# Nanobody Recognition of a DUF4325 Domain-Containing Protein

The target was a DUF4325 domain-containing protein from unclassified Bdellovibrionales.

Target sequence: MKILMMNKYGSVLTGREFGKDTMEKIARNIEYPVCLDFLGVNSLGSSFADEVIIPIAKNQQNKITVQNVKTAVWDCLQDVATDGGIEIDRSIT

Starting nanobody, numbered sequentially along the chain: QVQLQESGGGLVQPGGSLRLSCAASGSVSSVSFYGWYRQPPGKQREWVATILSSGSTMYADSVKGRFAISRDNAKNTVYLQMNDLKPEDTAVYYCNAWVGSRESWGQGTQVTVSS

Folding the sequences together gives this model.
Amino acid sequence: MKILMMNKYGSVLTGREFGKDTMEKIARNIEYPVCLDFLGVNSLGSSFADEVIIPIAKNQQNKITVQNVKTAVWDCLQDVATDGGIEIDRSIT
Amino acid sequence: QVQLQESGGGLVQPGGSLRLSCAASGSVSSVSFYGWYRQPPGKQREWVATILSSGSTMYADSVKGRFAISRDNAKNTVYLQMNDLKPEDTAVYYCNAWVGSRESWGQGTQVTVSS
């Protein structure tokens, strides 16, 4: 499993169009499966997560692993995972 | 740094079993997760399995139900139990580990499945 650093895209990850643009950049070089690292990410929006987290999980058996998540980011990820029918695991770090 | 050493590869008949070991040394308490990869002859390296520090596991579809990843924390060793082996499982098997954003690799062990 590879680590993808989400802070490369900013500290505030919100908006559907930003999510679409970000996923296009990610998709060019991604090696599945990935663990998403949220170090330095302060905010995650559900529309951004729908466009990035859901497609990534769909390419790796409907599962996503995350690490270095702040409480607000974790809460968003859990809501998106529930609504998107994906399993989410938090790495212990 | 984490140093990794694979062992347990060999020649096996189709339908047979092997258990690979990966001995980890160095900064092992800092490892986020371990994994197994394989490189079939003339092909790119592909992911096989992952074990998180929590004990949660993930598998590639091609090995799910036949392979099992596990760890022994007392021995700092990761295992890959390979059952119902097929000729397509023939590859060099590598273990790896992630510490922060740094990836460490072993040297690999050859598995050959042939009659």

All structures and binding effects described here were predicted by computation, not measured.

## Round 1: S32G and E103S

Carrying S32G and E103S, the binder was predicted to bind far less readily than the starting design, which remained the reference. In CDR3, E103 had formed a salt bridge with target K2, while S32 in CDR1 only grazed target Q67, S91 and T93. The variant could not be placed reliably. Loss of the charge pair was a plausible cause, although glycine may also have loosened CDR1.

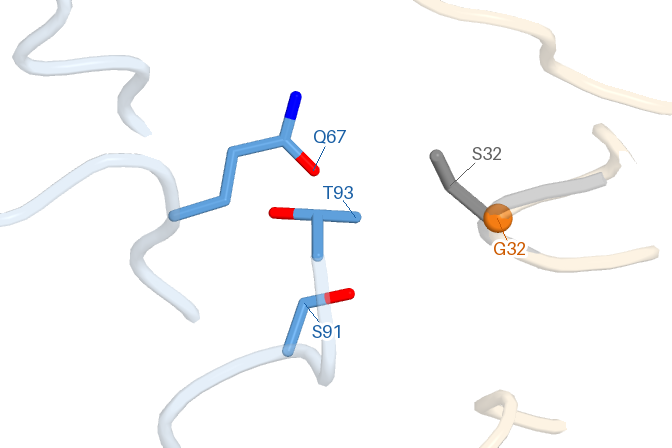
S32G overlaid on the reference pose near target Q67, S91 and T93, with the old side chain gray, the new one orange and target residues blue. Dashes in these pictures mark polar contacts in a single prediction; only those that persist from model to model count as bonds in the text.

## Round 2: S53T and G100P

Introducing S53T and G100P gave looser predicted binding. S53 in CDR2 had brushed target I92, and G100 in CDR3 had brushed target I3 and Q67. Such marginal contacts did not explain the loss, and no dependable complex emerged. Proline may have restricted the loop's shape.

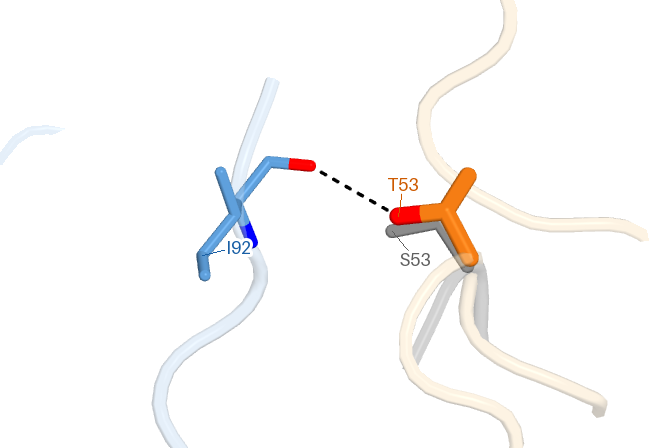
S53T beside target I92.

## Round 3: M58L and W98L

Following M58L and W98L, the binder was expected to bind more weakly. M58 in CDR2 had rested against target K63, while W98 in CDR3 lay against target K2 and I3 and hydrogen-bonded to the backbone of target M1. A leucine side chain cannot donate that bond, but with the variant's placement uncertain, neither replacement could be singled out.

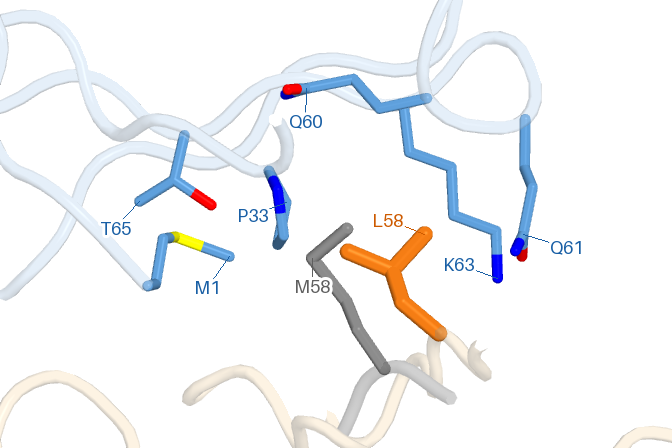
M58L among target M1, P33, Q60, Q61, K63 and T65.

## Round 4: Y59G and G100T

Modelled binding after Y59G and G100T moved sharply downward from the reference. Y59 in CDR2 had hydrogen-bonded through its backbone to target Q61, and G100 had hardly engaged the target. The new contacts were unresolved. Glycine retains the backbone groups needed at position 59, but its flexibility may have unsettled them.

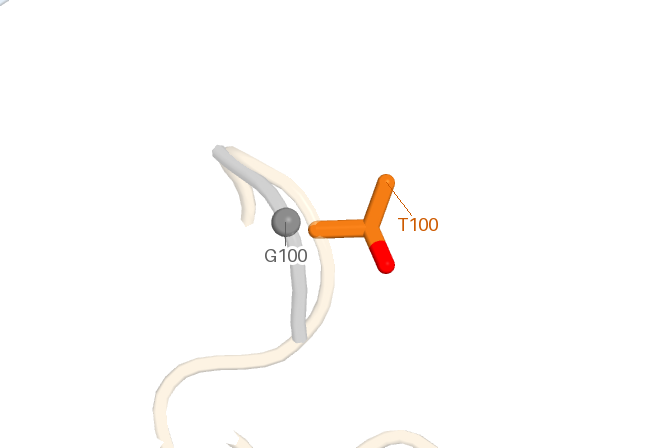
G100T overlaid on the reference pose, with no target residue close enough to draw.

## Round 5: M58F and W98V

For the M58F and W98V variant, the computed result was a loss of binding relative to the reference. A rigid ring replaced the flexible methionine beside target K63, and a small branched side chain replaced the indole at target M1, K2 and I3. No convincing arrangement was found, and either change in shape could have contributed.

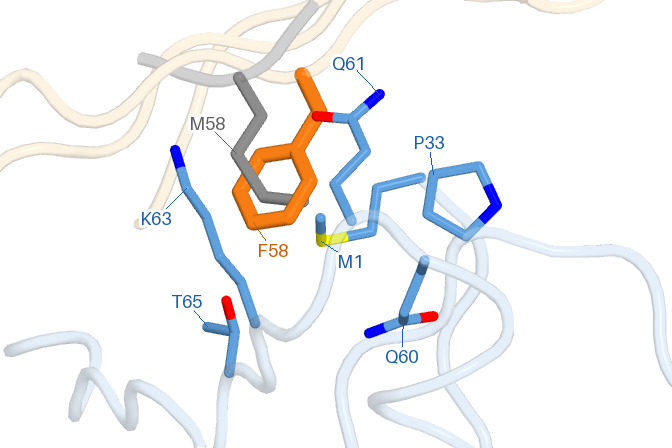
M58F among target M1, P33, Q60, Q61, K63 and T65.

## Round 6: S56R, V99Y and E103L

After S56R, V99Y and E103L, the binder showed a large loss in predicted affinity. S56 had only skimmed target D89, and V99 had no stable partner. Leucine at 103 removed the charge that paired with target K2, a possible cause shared with round 1. Without a reliable complex, the effects of the two bulkier residues remained unknown.

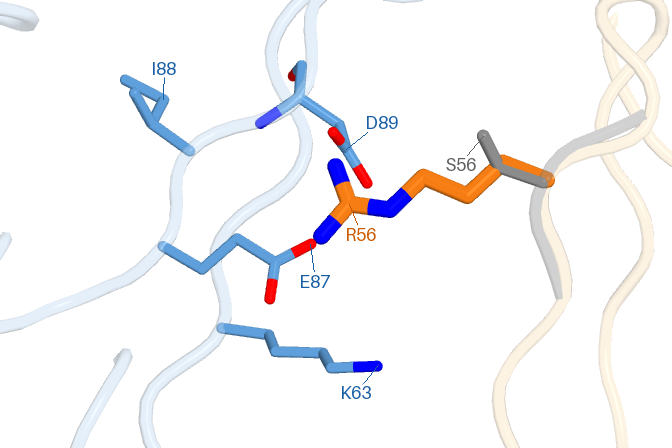
S56R overlaid on the reference pose near target K63, E87, I88 and D89.

## Round 7: L52K and S56T

With L52K and S56T, the binder was predicted to engage the target much less readily. L52 in CDR2 had packed against target T65, with S56 at the fringe of target D89. The variant found no well-defined position. Putting a charge at a packing site may have been costly, although the threonine's effect was not separated.

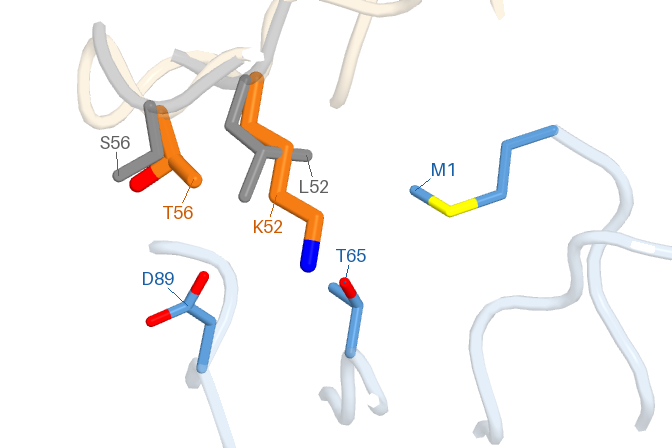
L52K and S56T overlaid on the reference pose near target M1, T65 and D89.

## Round 8: F33I and E103Y

Introducing F33I and E103Y led to much looser modelled binding. F33 in CDR1 had covered a hydrophobic patch formed by target M1, I3 and C35. The replacements removed both this ring and the acidic partner of target K2, and either loss might explain why no trustworthy complex formed.

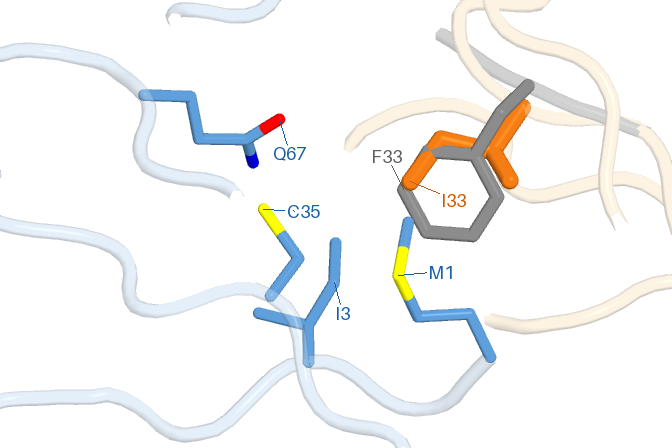
F33I overlaid on the reference pose near target M1, I3, C35 and Q67.

## Round 9: Y59F and S101Y

Following Y59F and S101Y, the binder was predicted to bind more strongly, and it became the reference. S101 had made no lasting contact, whereas Y101 packed against target I3, M5 and D37 and hydrogen-bonded to D37 and N68. F59 kept the backbone bond to target Q61, and binder T57 gained one to target K63. The tyrosine's combination of ring and hydroxyl probably suited this partly polar surface, though F59 may also have helped.

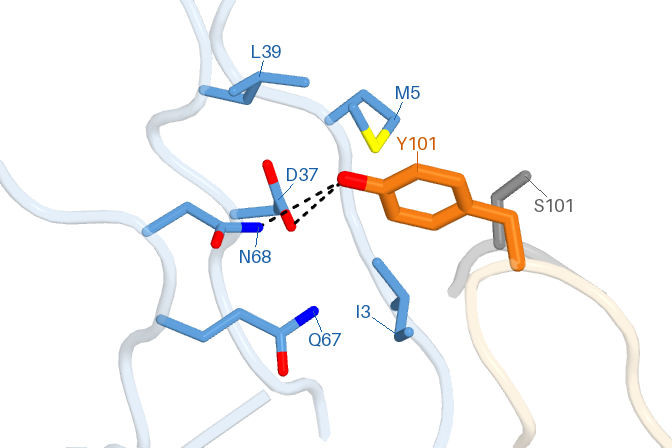
S101Y among target I3, M5, D37, L39, Q67 and N68.

## Round 10: W98L, Y101N and E103L

Computed binding after W98L, Y101N and E103L fell far below the reference. CDR3 gave up the indole at target M1, K2 and I3, the tyrosine around target M5 and D37, and the salt bridge to target K2. The variant's orientation was uncertain, perhaps because so much of the loop's contact surface changed at once.

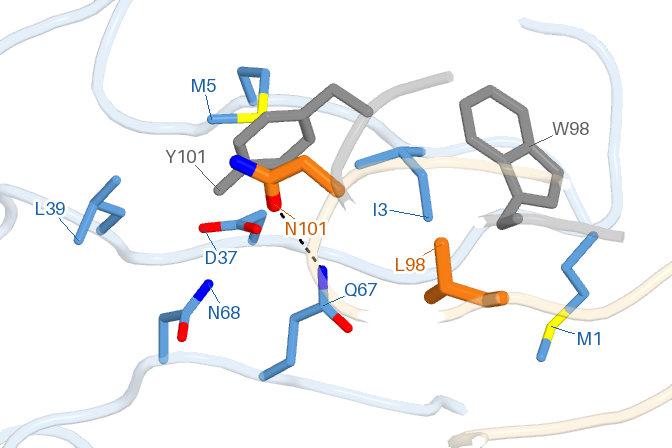
Y101N and W98L near target M1, I3, M5, D37, L39, Q67 and N68.

## Round 11: S32F and S53A

For the S32F and S53A variant, the prediction was a gain in binding, and both replacements were carried forward. F32 packed against target I3, where serine had merely grazed target Q67, S91 and T93. A53 gave up a faint contact with target I92. Added hydrophobic packing offered a reasonable explanation, but neither replacement was tested alone.

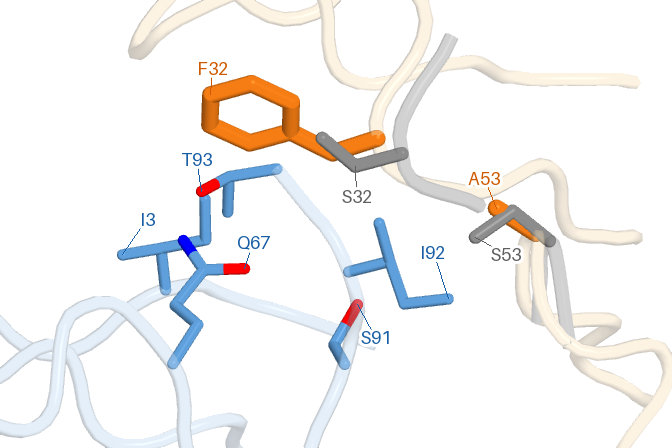
S32F and S53A near target I3, Q67, S91, I92 and T93.

## Round 12: F32S, W98A and G100T

After F32S, W98A and G100T, the binder showed a large gain in predicted affinity and became the reference. Where G100 had lacked a steady partner, T100 packed against target M5 and hydrogen-bonded to target D37, Q67 and N68. The restored S32 traded packing at target I3 for a hydrogen bond to Q67. A98 still met target I3, without tryptophan's contacts to M1 and K2.

Binder Y101 also changed partners, leaving target I3 and D37 and bonding to target N7. The smaller residues at 32 and 98 may have let CDR3 settle with threonine against the polar cluster. G100T had accompanied a large loss in round 4, so the surrounding sequence appeared to matter.

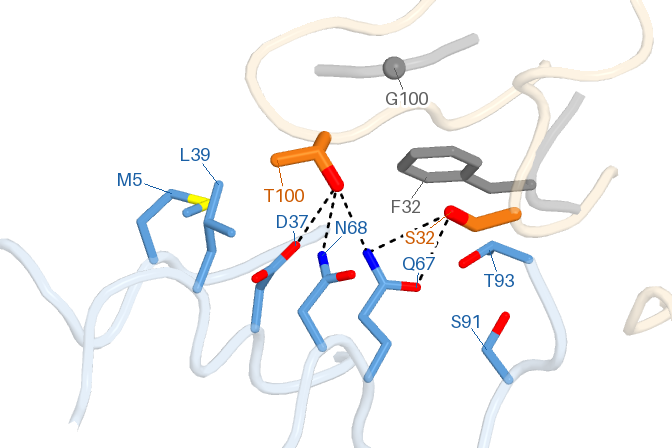
F32S and G100T near target M5, D37, L39, Q67, N68, S91 and T93.

## Round 13: L52K and T100S

Bearing L52K and T100S, the binder was expected to bind far less readily. K52 exchanged packing against target T65 for a hydrogen bond to it and a salt bridge with target D89, while binder S56 lost its bond to D89. S100 lacked threonine's hydrogen bonds and only brushed target I3, M5 and Q67, and binder Y101 lost contact with target N7 and L39. Since serine also has a hydroxyl, threonine's methyl group may have helped seat the loop. The new salt bridge did not rescue the pair.

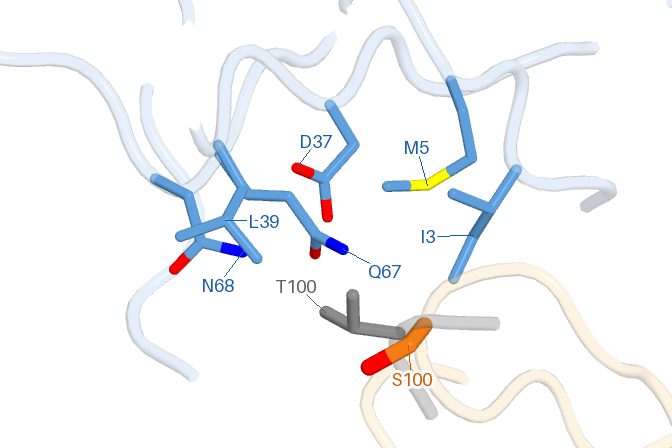
T100S among target I3, M5, D37, L39, Q67 and N68.

## Round 14: F33A and T100Q

Introducing F33A and T100Q produced much looser predicted binding. A33 reached target M1 but no longer I3 or C35, and Q100 offered only a backbone hydrogen bond to target Q67. The binder shifted: its L52 moved from target T65 to M1, its S32 and S54 gained bonds to target S91 and D89, and its S56 and Y101 lost theirs to target D89 and N7. Alanine was probably too small for the hydrophobic patch, and glutamine perhaps too long for threonine's site.

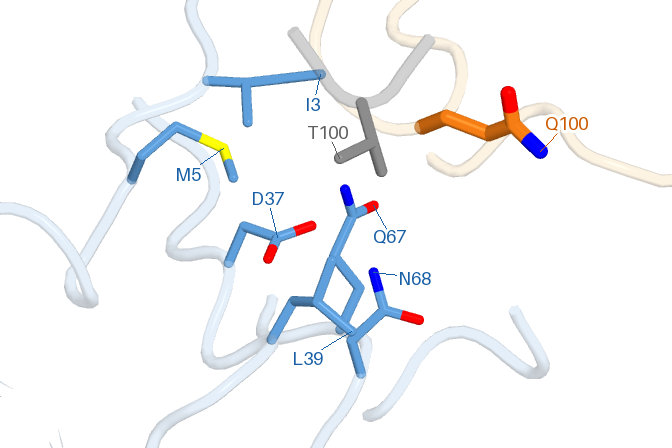
T100Q among target I3, M5, D37, L39, Q67 and N68.

## Round 15: A53W and F59N

Modelled binding after A53W and F59N dropped steeply from the reference. A53 had lightly touched target I92, and the F59 backbone had bonded to target Q61. No reliable geometry emerged. Tryptophan may have been too bulky, or, as round 4 also suggested, a ring at 59 may have supported the local backbone.

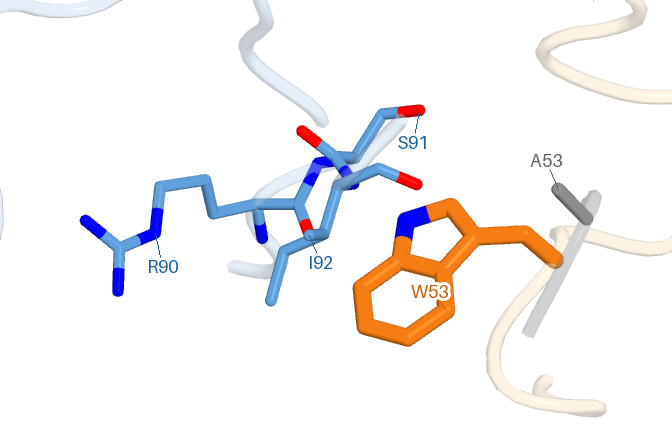
A53W beside target R90, S91 and I92.

## Round 16: A53F and V99L

For the A53F and V99L variant, computed binding was about level with the reference, which was retained. F53 turned a glancing contact with target I92 into packing, while L99, like valine, scarcely reached target I3. Binder T100 lost its bond to target Q67, possibly offsetting the added packing. Position 53 thus appeared to have room for a phenyl ring.

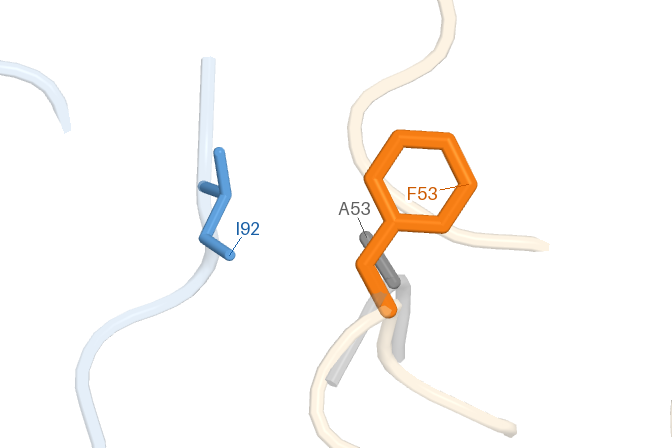
A53F beside target I92.

## Round 17: F33L and A53S

After F33L and A53S, the binder showed a large loss in expected affinity and could not be positioned with confidence. Serine at 53, near target I92, had been accommodated in earlier references. Suspicion therefore fell more on leucine, which is hydrophobic but lacks the flat face that F33 presented to target M1, I3 and C35.

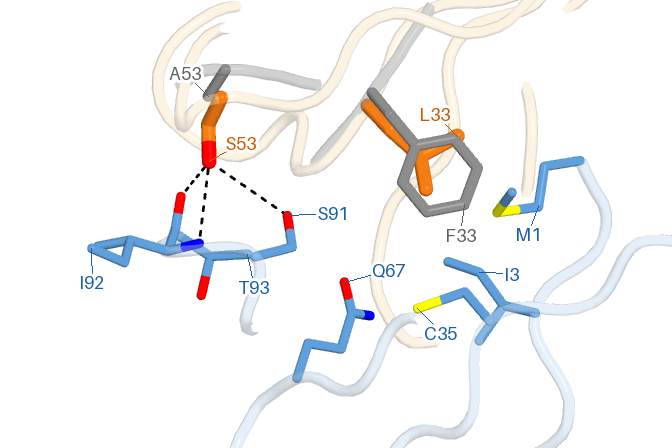
F33L and A53S near target M1, I3, C35, Q67, S91, I92 and T93.

## Round 18: F33E and F59Y

With F33E and F59Y, the binder was predicted to bind much less readily, and its contacts were undetermined. Tyrosine at 59 had earlier made the same backbone bond to target Q61 as phenylalanine. The likelier difficulty was glutamate, whose charge would be costly to bury against target M1, I3 and C35.

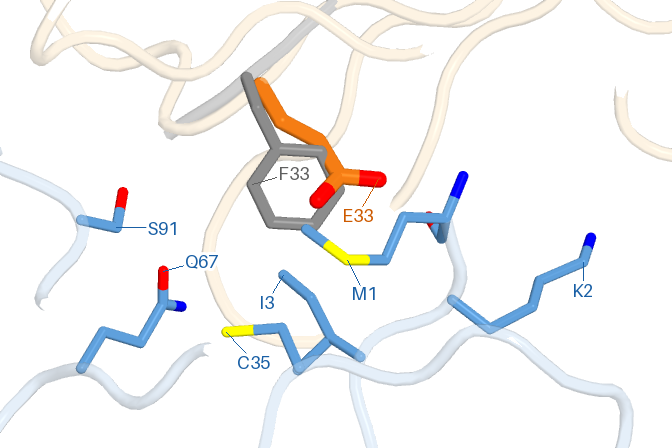
F33E overlaid on the reference pose near target M1, K2, I3, C35, Q67 and S91.

## Round 19: A98R, T100G and Y101N

Introducing A98R, T100G and Y101N gave far looser computed binding. A long, charged side chain replaced the alanine against target I3, and glycine removed the side chain facing target M5, D37, Q67 and N68. Asparagine replaced the tyrosine that had spanned target M5, L39 and N7. No credible complex resulted, and any of these changes could have contributed.

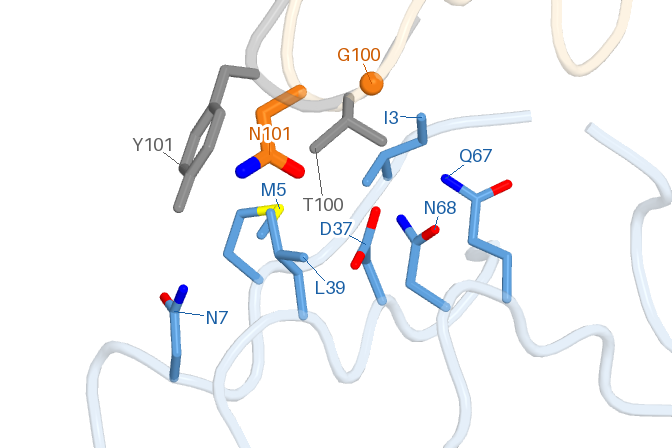
T100G and Y101N overlaid on the reference pose near target I3, M5, N7, D37, L39, Q67 and N68.

## The resulting design

The best design overall came from round 12 and differed from the start by S53A, Y59F, W98A, G100T and S101Y. Its predicted binding was far stronger than the starting nanobody's, and its interface was modelled with confidence.

Final sequence: QVQLQESGGGLVQPGGSLRLSCAASGSVSSVSFYGWYRQPPGKQREWVATILASGSTMFADSVKGRFAISRDNAKNTVYLQMNDLKPEDTAVYYCNAAVTYRESWGQGTQVTVSS

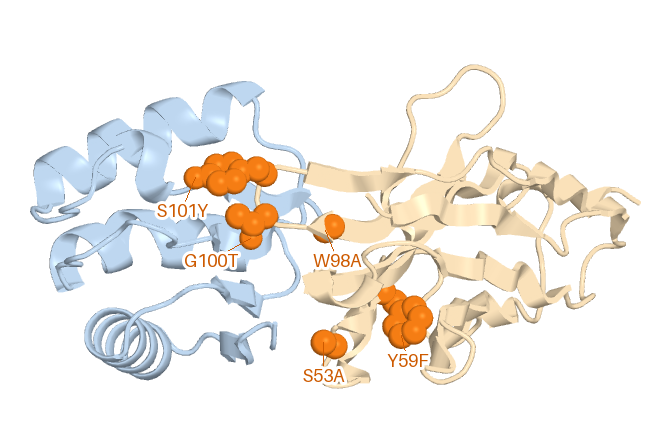
The whole final complex, with the target pale blue, the binder pale orange and side chains that differ from the start as orange spheres.

## What the predictions favor

Because replacements always came in groups, preferences at single positions are inferences. The predictions favored phenylalanine at binder position 33, covering target M1, I3 and C35. In CDR3, they favored threonine at 100 for target M5, D37, Q67 and N68, tyrosine at 101 for target M5, L39 and N7, and glutamate at 103 for target K2. This arrangement came with a small alanine at 98 against target I3 and a serine at 32 bonded to target Q67.

Around that core, the favored binder kept leucine at 52 against target T65, serine at 56 bonded to target D89, and an aromatic residue at 59 whose backbone met target Q61. Binder Y37 and T50 held target M1, W47 lay against target P33, and D61 bonded to target Q61, although none was varied. Binder R45 near target K2 remained an untested like-charge pairing.

The predictions argued against aliphatic or acidic residues at 33, lysine at 52, removing the ring at 59 or 101, exchanging T100 once it was seated, and neutralizing 103. Extra bulk at 53 and 99 brought no predicted advantage.